Q: What chemical problem does this site on an SCP2 domain-containing protein from Actinomycetota pose?

A: Its largely helical surface mixes greasy side chains with arginines and an aspartate, so a binder must cover hydrophobic surface while accommodating nearby charges. Every structure and binding outcome here comes from prediction, and none from measurement.

Q: The target is: MANFLTDEWFDAMIERAAGTIASPVITMTLQQTVTTDSTVVWHTIIAGGTVQIVRGEAATADVRLVTNLATAKGINDGTVSAQRAFLDGELQIGGDLNALMAAREALAGLTLFTP

The starting minibinder is: DKVEEFLKKNGKDIDISNIKSPKDVKFVLLLAIRSIAKKSKSKKRKKRKDELYEFSENIFDELYKKNGGNWIGLLEKTLEKIIELAQDFLDENQ

How do we tell their residues apart?

A: Mutations are always in the binder, and residues numbered 83 or above are the target's unless stated otherwise. Each mutant is built on the current lead and compared with it.

Q: What does N18V/K23D do?

A: Loop residue Asn18 hydrogen-bonds to Asn98, and Lys23 in helix 2 rests against Arg104. The mutant ranks lower. Val18 meets Met101 and Ala102 but forfeits the hydrogen bond, while Asp23 stays against Arg104 without forming a salt bridge. Either mutation could be responsible.

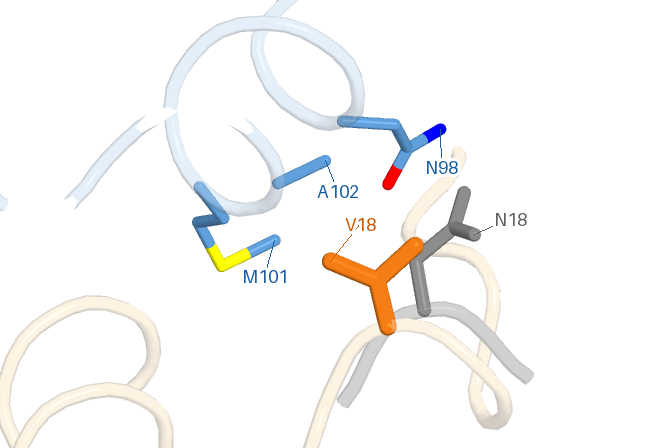
N18V near target Asn98, Met101 and Ala102, with the old side chain gray, the new one orange and target residues blue. Each close-up shows one of several predicted models, with close polar atoms joined by dashes; only those that persist from model to model count as bonds in the text.

Q: And F27H/L31I, in helix 2?

A: Phe27 lies against Met101, Phe113 and Pro115, and Leu31 against Phe86 and Leu97. The pair is predicted to be strongly deleterious, and the binder cannot be placed reliably. Polar histidine and a β-branched isoleucine may both fit this greasy patch poorly.

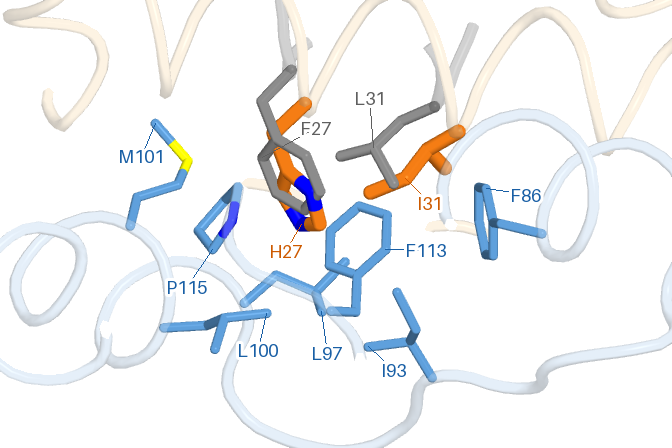
F27H/L31I overlaid on the earlier pose, with target Phe86, Leu97, Met101 and Phe113.

Q: How does K49R/W71L fare?

A: Lys49 in helix 3 touches Leu87, hydrogen-bonds to its backbone and forms a salt bridge with Asp88. Trp71 in helix 4 makes no consistent target contact. This mutant ranks higher and becomes the current lead. Arg49 keeps those interactions and also lies against Asp88, perhaps through its broader guanidinium group. Leu71 stays off the interface but could contribute through the fold.

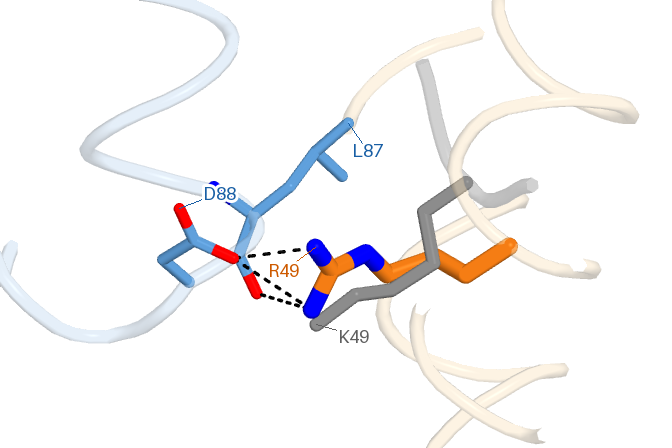
K49R beside target Leu87 and Asp88.

Q: What about D24S/R49P?

A: Asp24 in helix 2 touches Met101 and pairs with Arg104, while Arg49 engages Leu87 and Asp88. The result is predicted to be neutral, so the lead stays. Ser24 hydrogen-bonds to Arg104, Pro49 only grazes Leu87, and Lys46 also loses its bridge to Asp88. These salt bridges seem dispensable, though a new contact between Asp50 and Arg84 may compensate.

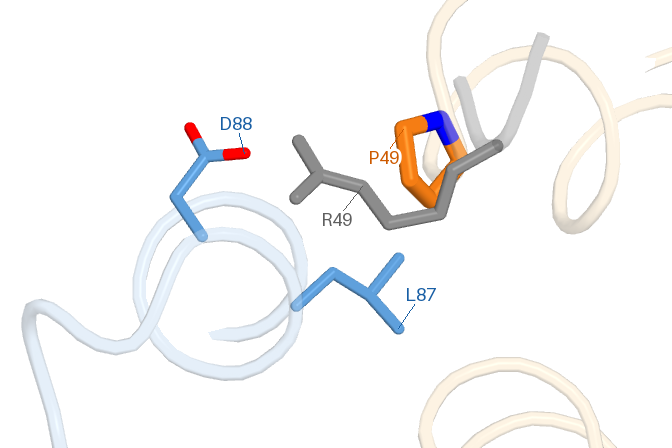
R49P with target Leu87 and Asp88.

Q: What happens with F27V alone?

A: It replaces the ring that touches Met101, Phe113 and Pro115, and is computed to be highly unfavorable. Val27 retains Met101 and Pro115 but misses Phe113, and a hydrogen bond gained between Ser21 and Arg104 does not rescue it. Hydrophobicity without reach appears insufficient here.

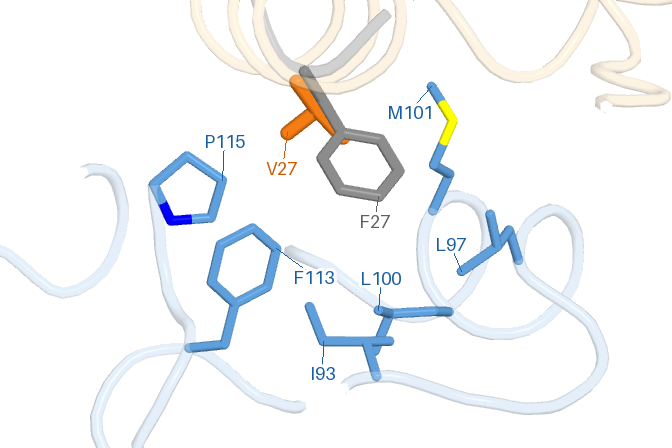
F27V among target Leu97, Met101, Phe113 and Pro115.

Q: And D15N, in the loop?

A: Asp15 makes a backbone hydrogen bond to Asn98. The mutant ranks about level with the current lead. Asn15 preserves the bond, as expected when the side chain is not the partner.

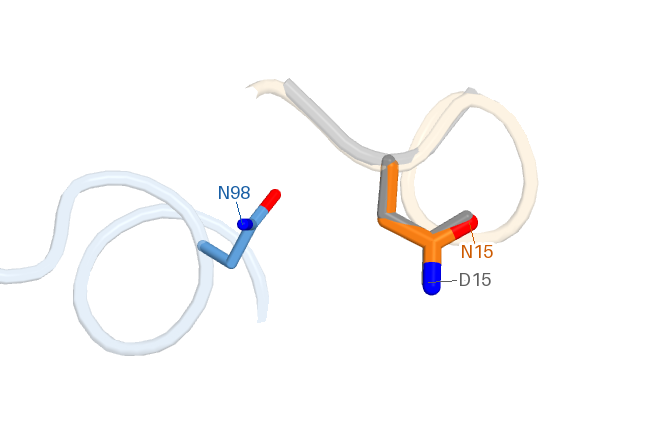
D15N next to target Asn98.

Q: What comes of N18K/V28I?

A: Asn18 hydrogen-bonds to Asn98, and Val28 in helix 2 just brushes Met101. The combination is predicted to be beneficial and is carried forward. Lys18 gives up the bond and only skims Met101, but Ile28 settles against that methionine as Ile14 leaves it. Ser21 and Lys23 gain hydrogen bonds to Arg104. Isoleucine's extra carbon plausibly improves packing, although neither mutation is isolated.

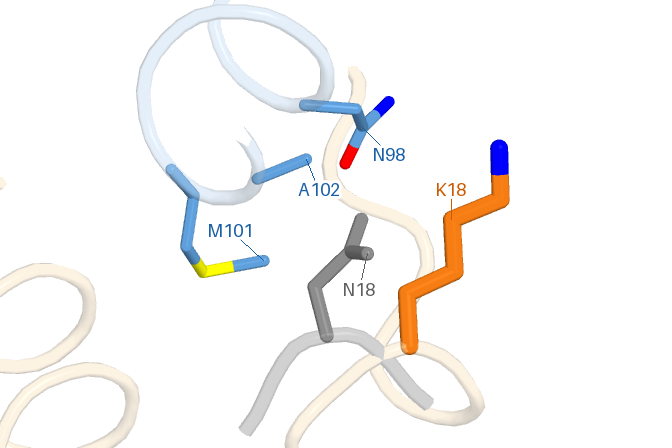
N18K near target Asn98, Met101 and Ala102.

Q: Does K23M change anything?

A: Lys23 now lies against Arg104 and shares a backbone hydrogen bond with it. The swap is predicted to be neutral. Met23 keeps the contact without the bond, suggesting that a long uncharged chain serves about equally well.

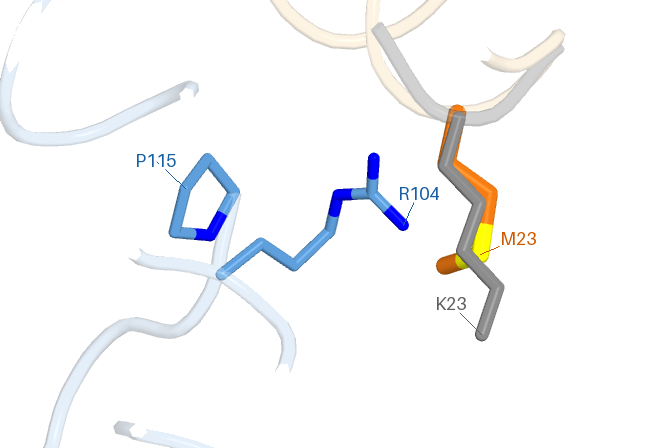
K23M with target Arg104 and Pro115.

Q: How about K23V/D50K?

A: Lys23 contacts Arg104, while Asp50 in helix 3 pairs with Arg84 and sits near the like-charged Asp88. This is computed to be unfavorable. Val23 still touches Arg104, minus the hydrogen bond. Lys50 leans on Arg84 and bridges to Asp88, while Lys46 and Arg49 lose their bridges there. Crowded positive charges may be the cost, though the shorter valine could also matter.

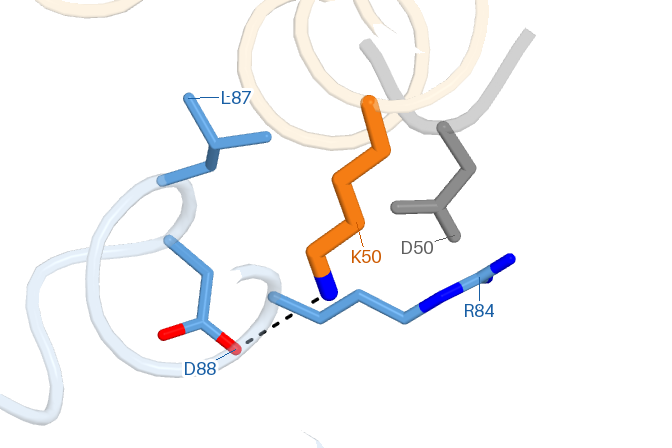
D50K near target Arg84, Leu87 and Asp88.

Q: And L30V/R49E?

A: Leu30 in helix 2 nestles among Gln83, Phe86, Leu87 and Phe113, and Arg49 binds Asp88 and the Leu87 backbone in the model. The mutant ranks far lower. Val30 misses Phe113, Glu49 keeps only its contact with Leu87, and Ile33 loses that leucine. Since proline was tolerated at 49 in another pair, the smaller Val30 or an acid near Asp88 is a likelier cause than the lost bridge.

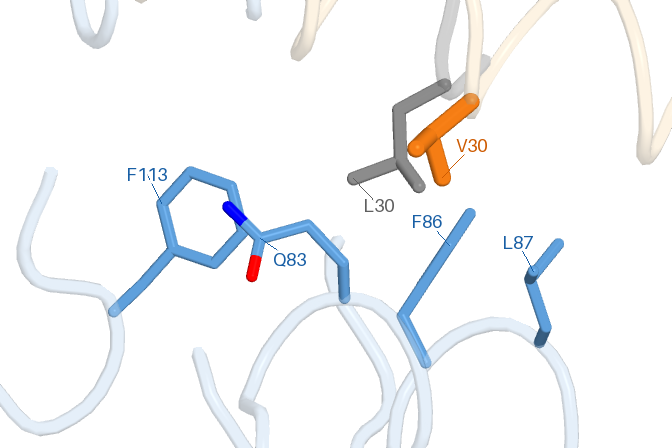
L30V among target Gln83, Phe86, Leu87 and Phe113.

Q: What does F27I/I28Y do?

A: Both old residues touch Met101, with Phe27 also reaching Phe113 and Pro115. The prediction is strongly deleterious, with no trustworthy docking arrangement. Removing one ring and adding another next door may spoil the fit around the methionine.

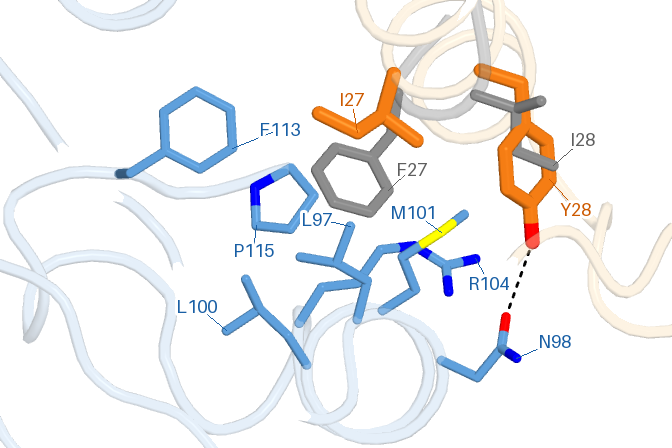
F27I/I28Y superimposed on the earlier pose, with target Leu97, Met101, Phe113 and Pro115.

Q: And D24E/F27I?

A: Asp24 pairs with Arg104 beside Met101, and Phe27 spans Met101, Phe113 and Pro115. This mutant ranks lower. Glu24 keeps the salt bridge and adds packing against Arg104, whereas Ile27, like valine, misses Phe113. The missing ring is the likelier cause.

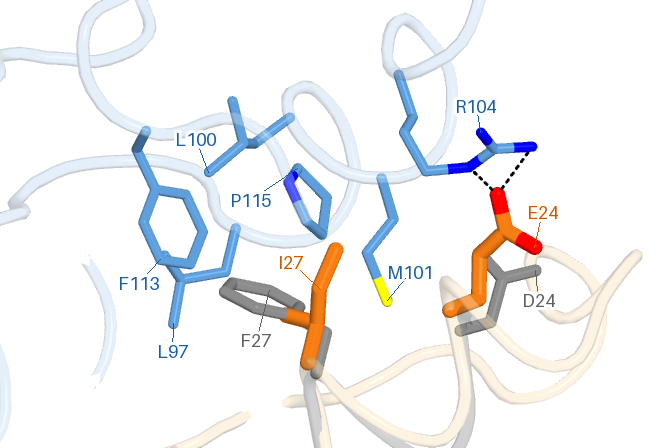
D24E/F27I with target Met101, Arg104, Phe113 and Pro115.

Q: What about K47E, in helix 3?

A: Lys47 has no persistent partner on the target. Reversing its charge is predicted to be neutral. Glu47 has no partner either, which probably explains the indifference.

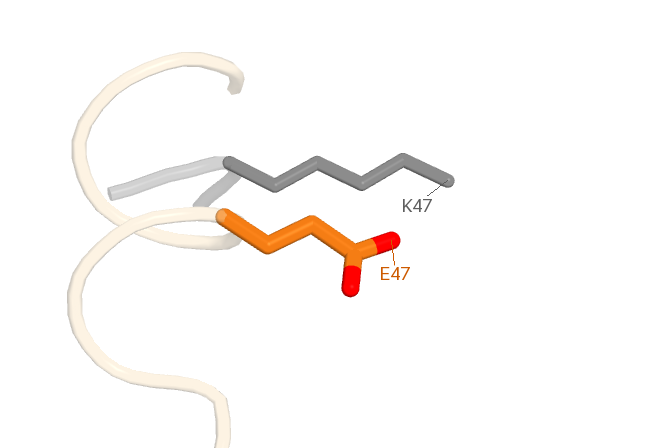
K47E, with no target residue close enough to draw.

Q: And D24K?

A: It reverses the charge that pairs with Arg104 next to Met101, and is computed to be unfavorable. Lys24 hydrogen-bonds to the Met101 backbone, but the salt bridge goes, along with the hydrogen bonds from Ser21 and Lys23 to Arg104. With serine tolerated earlier, repulsion may matter more than losing the acid.

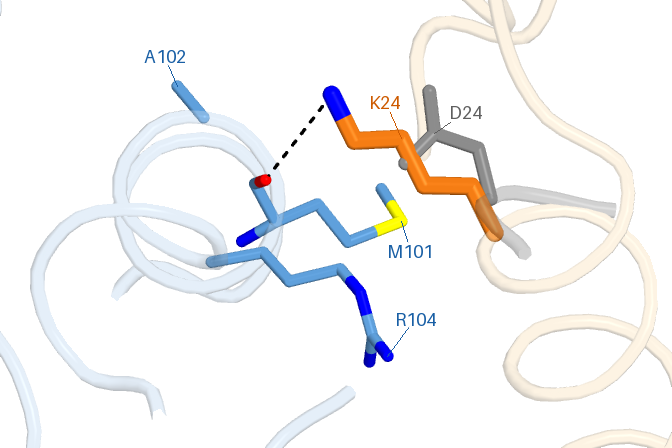
D24K near target Met101, Ala102 and Arg104.

Q: How does D13T fare?

A: Loop residue Asp13 shares a backbone hydrogen bond with Asn98. The ranking is essentially unchanged. Thr13 only brushes Leu97 and Asn98, but new contacts of Lys12 with Leu97 and Phe27 with Leu100 may offset the lost bond.

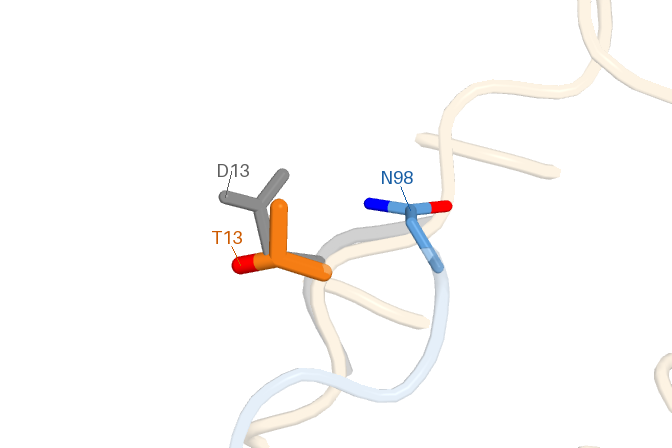
D13T beside target Asn98.

Q: What of R34I?

A: In the current lead, Arg34 of helix 2 lies across Phe86 and Leu87. The mutation is predicted to be neutral. Ile34 covers the same residues while neighboring contacts reshuffle, so nonpolar carbon seems to count for more here than charge.

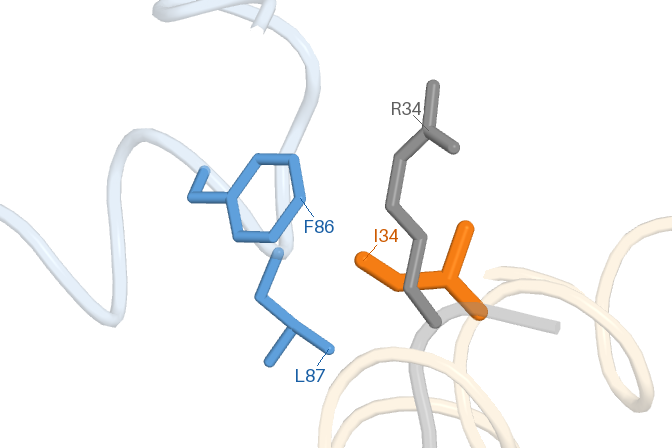
R34I against target Phe86 and Leu87.

Q: And D15G/F27S?

A: Asp15 has its backbone bond to Asn98, and Phe27 covers Met101, Phe113 and Pro115. The mutant ranks far lower, and its placement is too uncertain to read contacts. Small, polar serine probably leaves the patch uncovered, and glycine may loosen the loop.

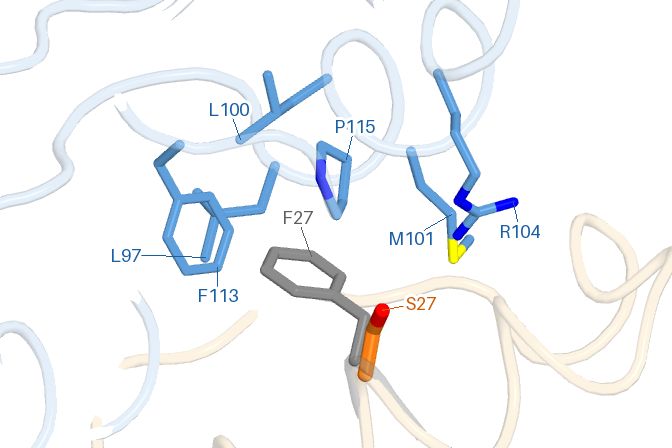
F27S laid onto the earlier pose, with target Leu97, Met101, Phe113 and Pro115.

Q: What does N93D do?

A: The binder's Asn93, in helix 4, makes no lasting target contact. The mutation is computed to be favorable and is kept. The new aspartate also stays clear of the target, and Tyr53 loses its contact with Gln83, so the contacts do not explain the gain.

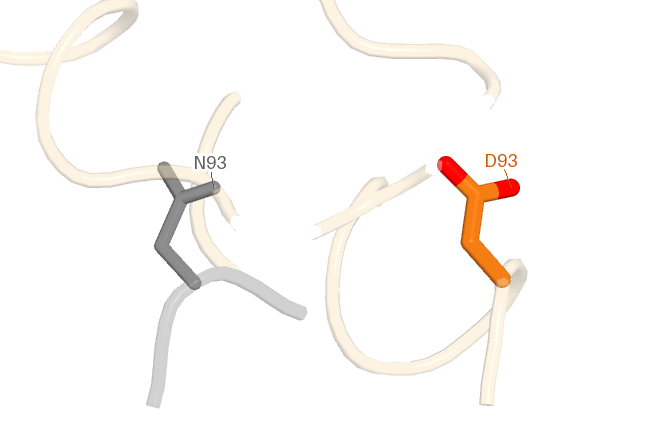
N93D with the old binder laid onto the new pose and no target residue near enough to draw.

Q: Which design is best overall?

A: The one carrying N18K/V28I/K49R/W71L/N93D, which ranks far higher than the start and has a confidently predicted interface.

Its sequence is: DKVEEFLKKNGKDIDISKIKSPKDVKFILLLAIRSIAKKSKSKKRKKRRDELYEFSENIFDELYKKNGGNLIGLLEKTLEKIIELAQDFLDEDQ

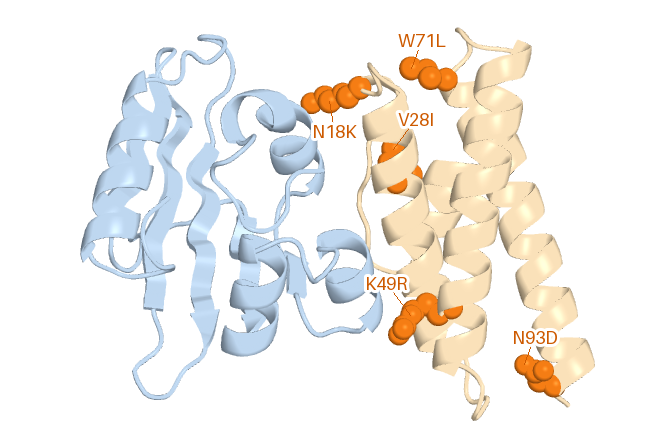
The final complex, with the target pale blue, the binder pale orange and side chains that differ from the start as orange spheres.

Q: What does this target want from a binder?

A: The predictions favor a hydrophobic face on helix 2. Phe27 has the clearest support: its ring spans Leu97, Met101, Phe113 and Pro115, and every mutant replacing it ranks lower. Leu30 and Leu31 cover Phe86 and its neighbors, and Ile28 meets Met101, though these positions change only in paired mutations. Arginine or isoleucine can cover Phe86 and Leu87 from position 34.

Around that core, the predictions favor an acid or serine at 24 facing Arg104, and Arg49 near Asp88, although its bridge appears optional. The loop bonds to Asn98 through backbone and tolerates modest substitutions. They argue against smaller or polar side chains at 27 and a positive charge at 24 and, less certainly, against shrinking Leu30, an acid at 49 or lysine at 50.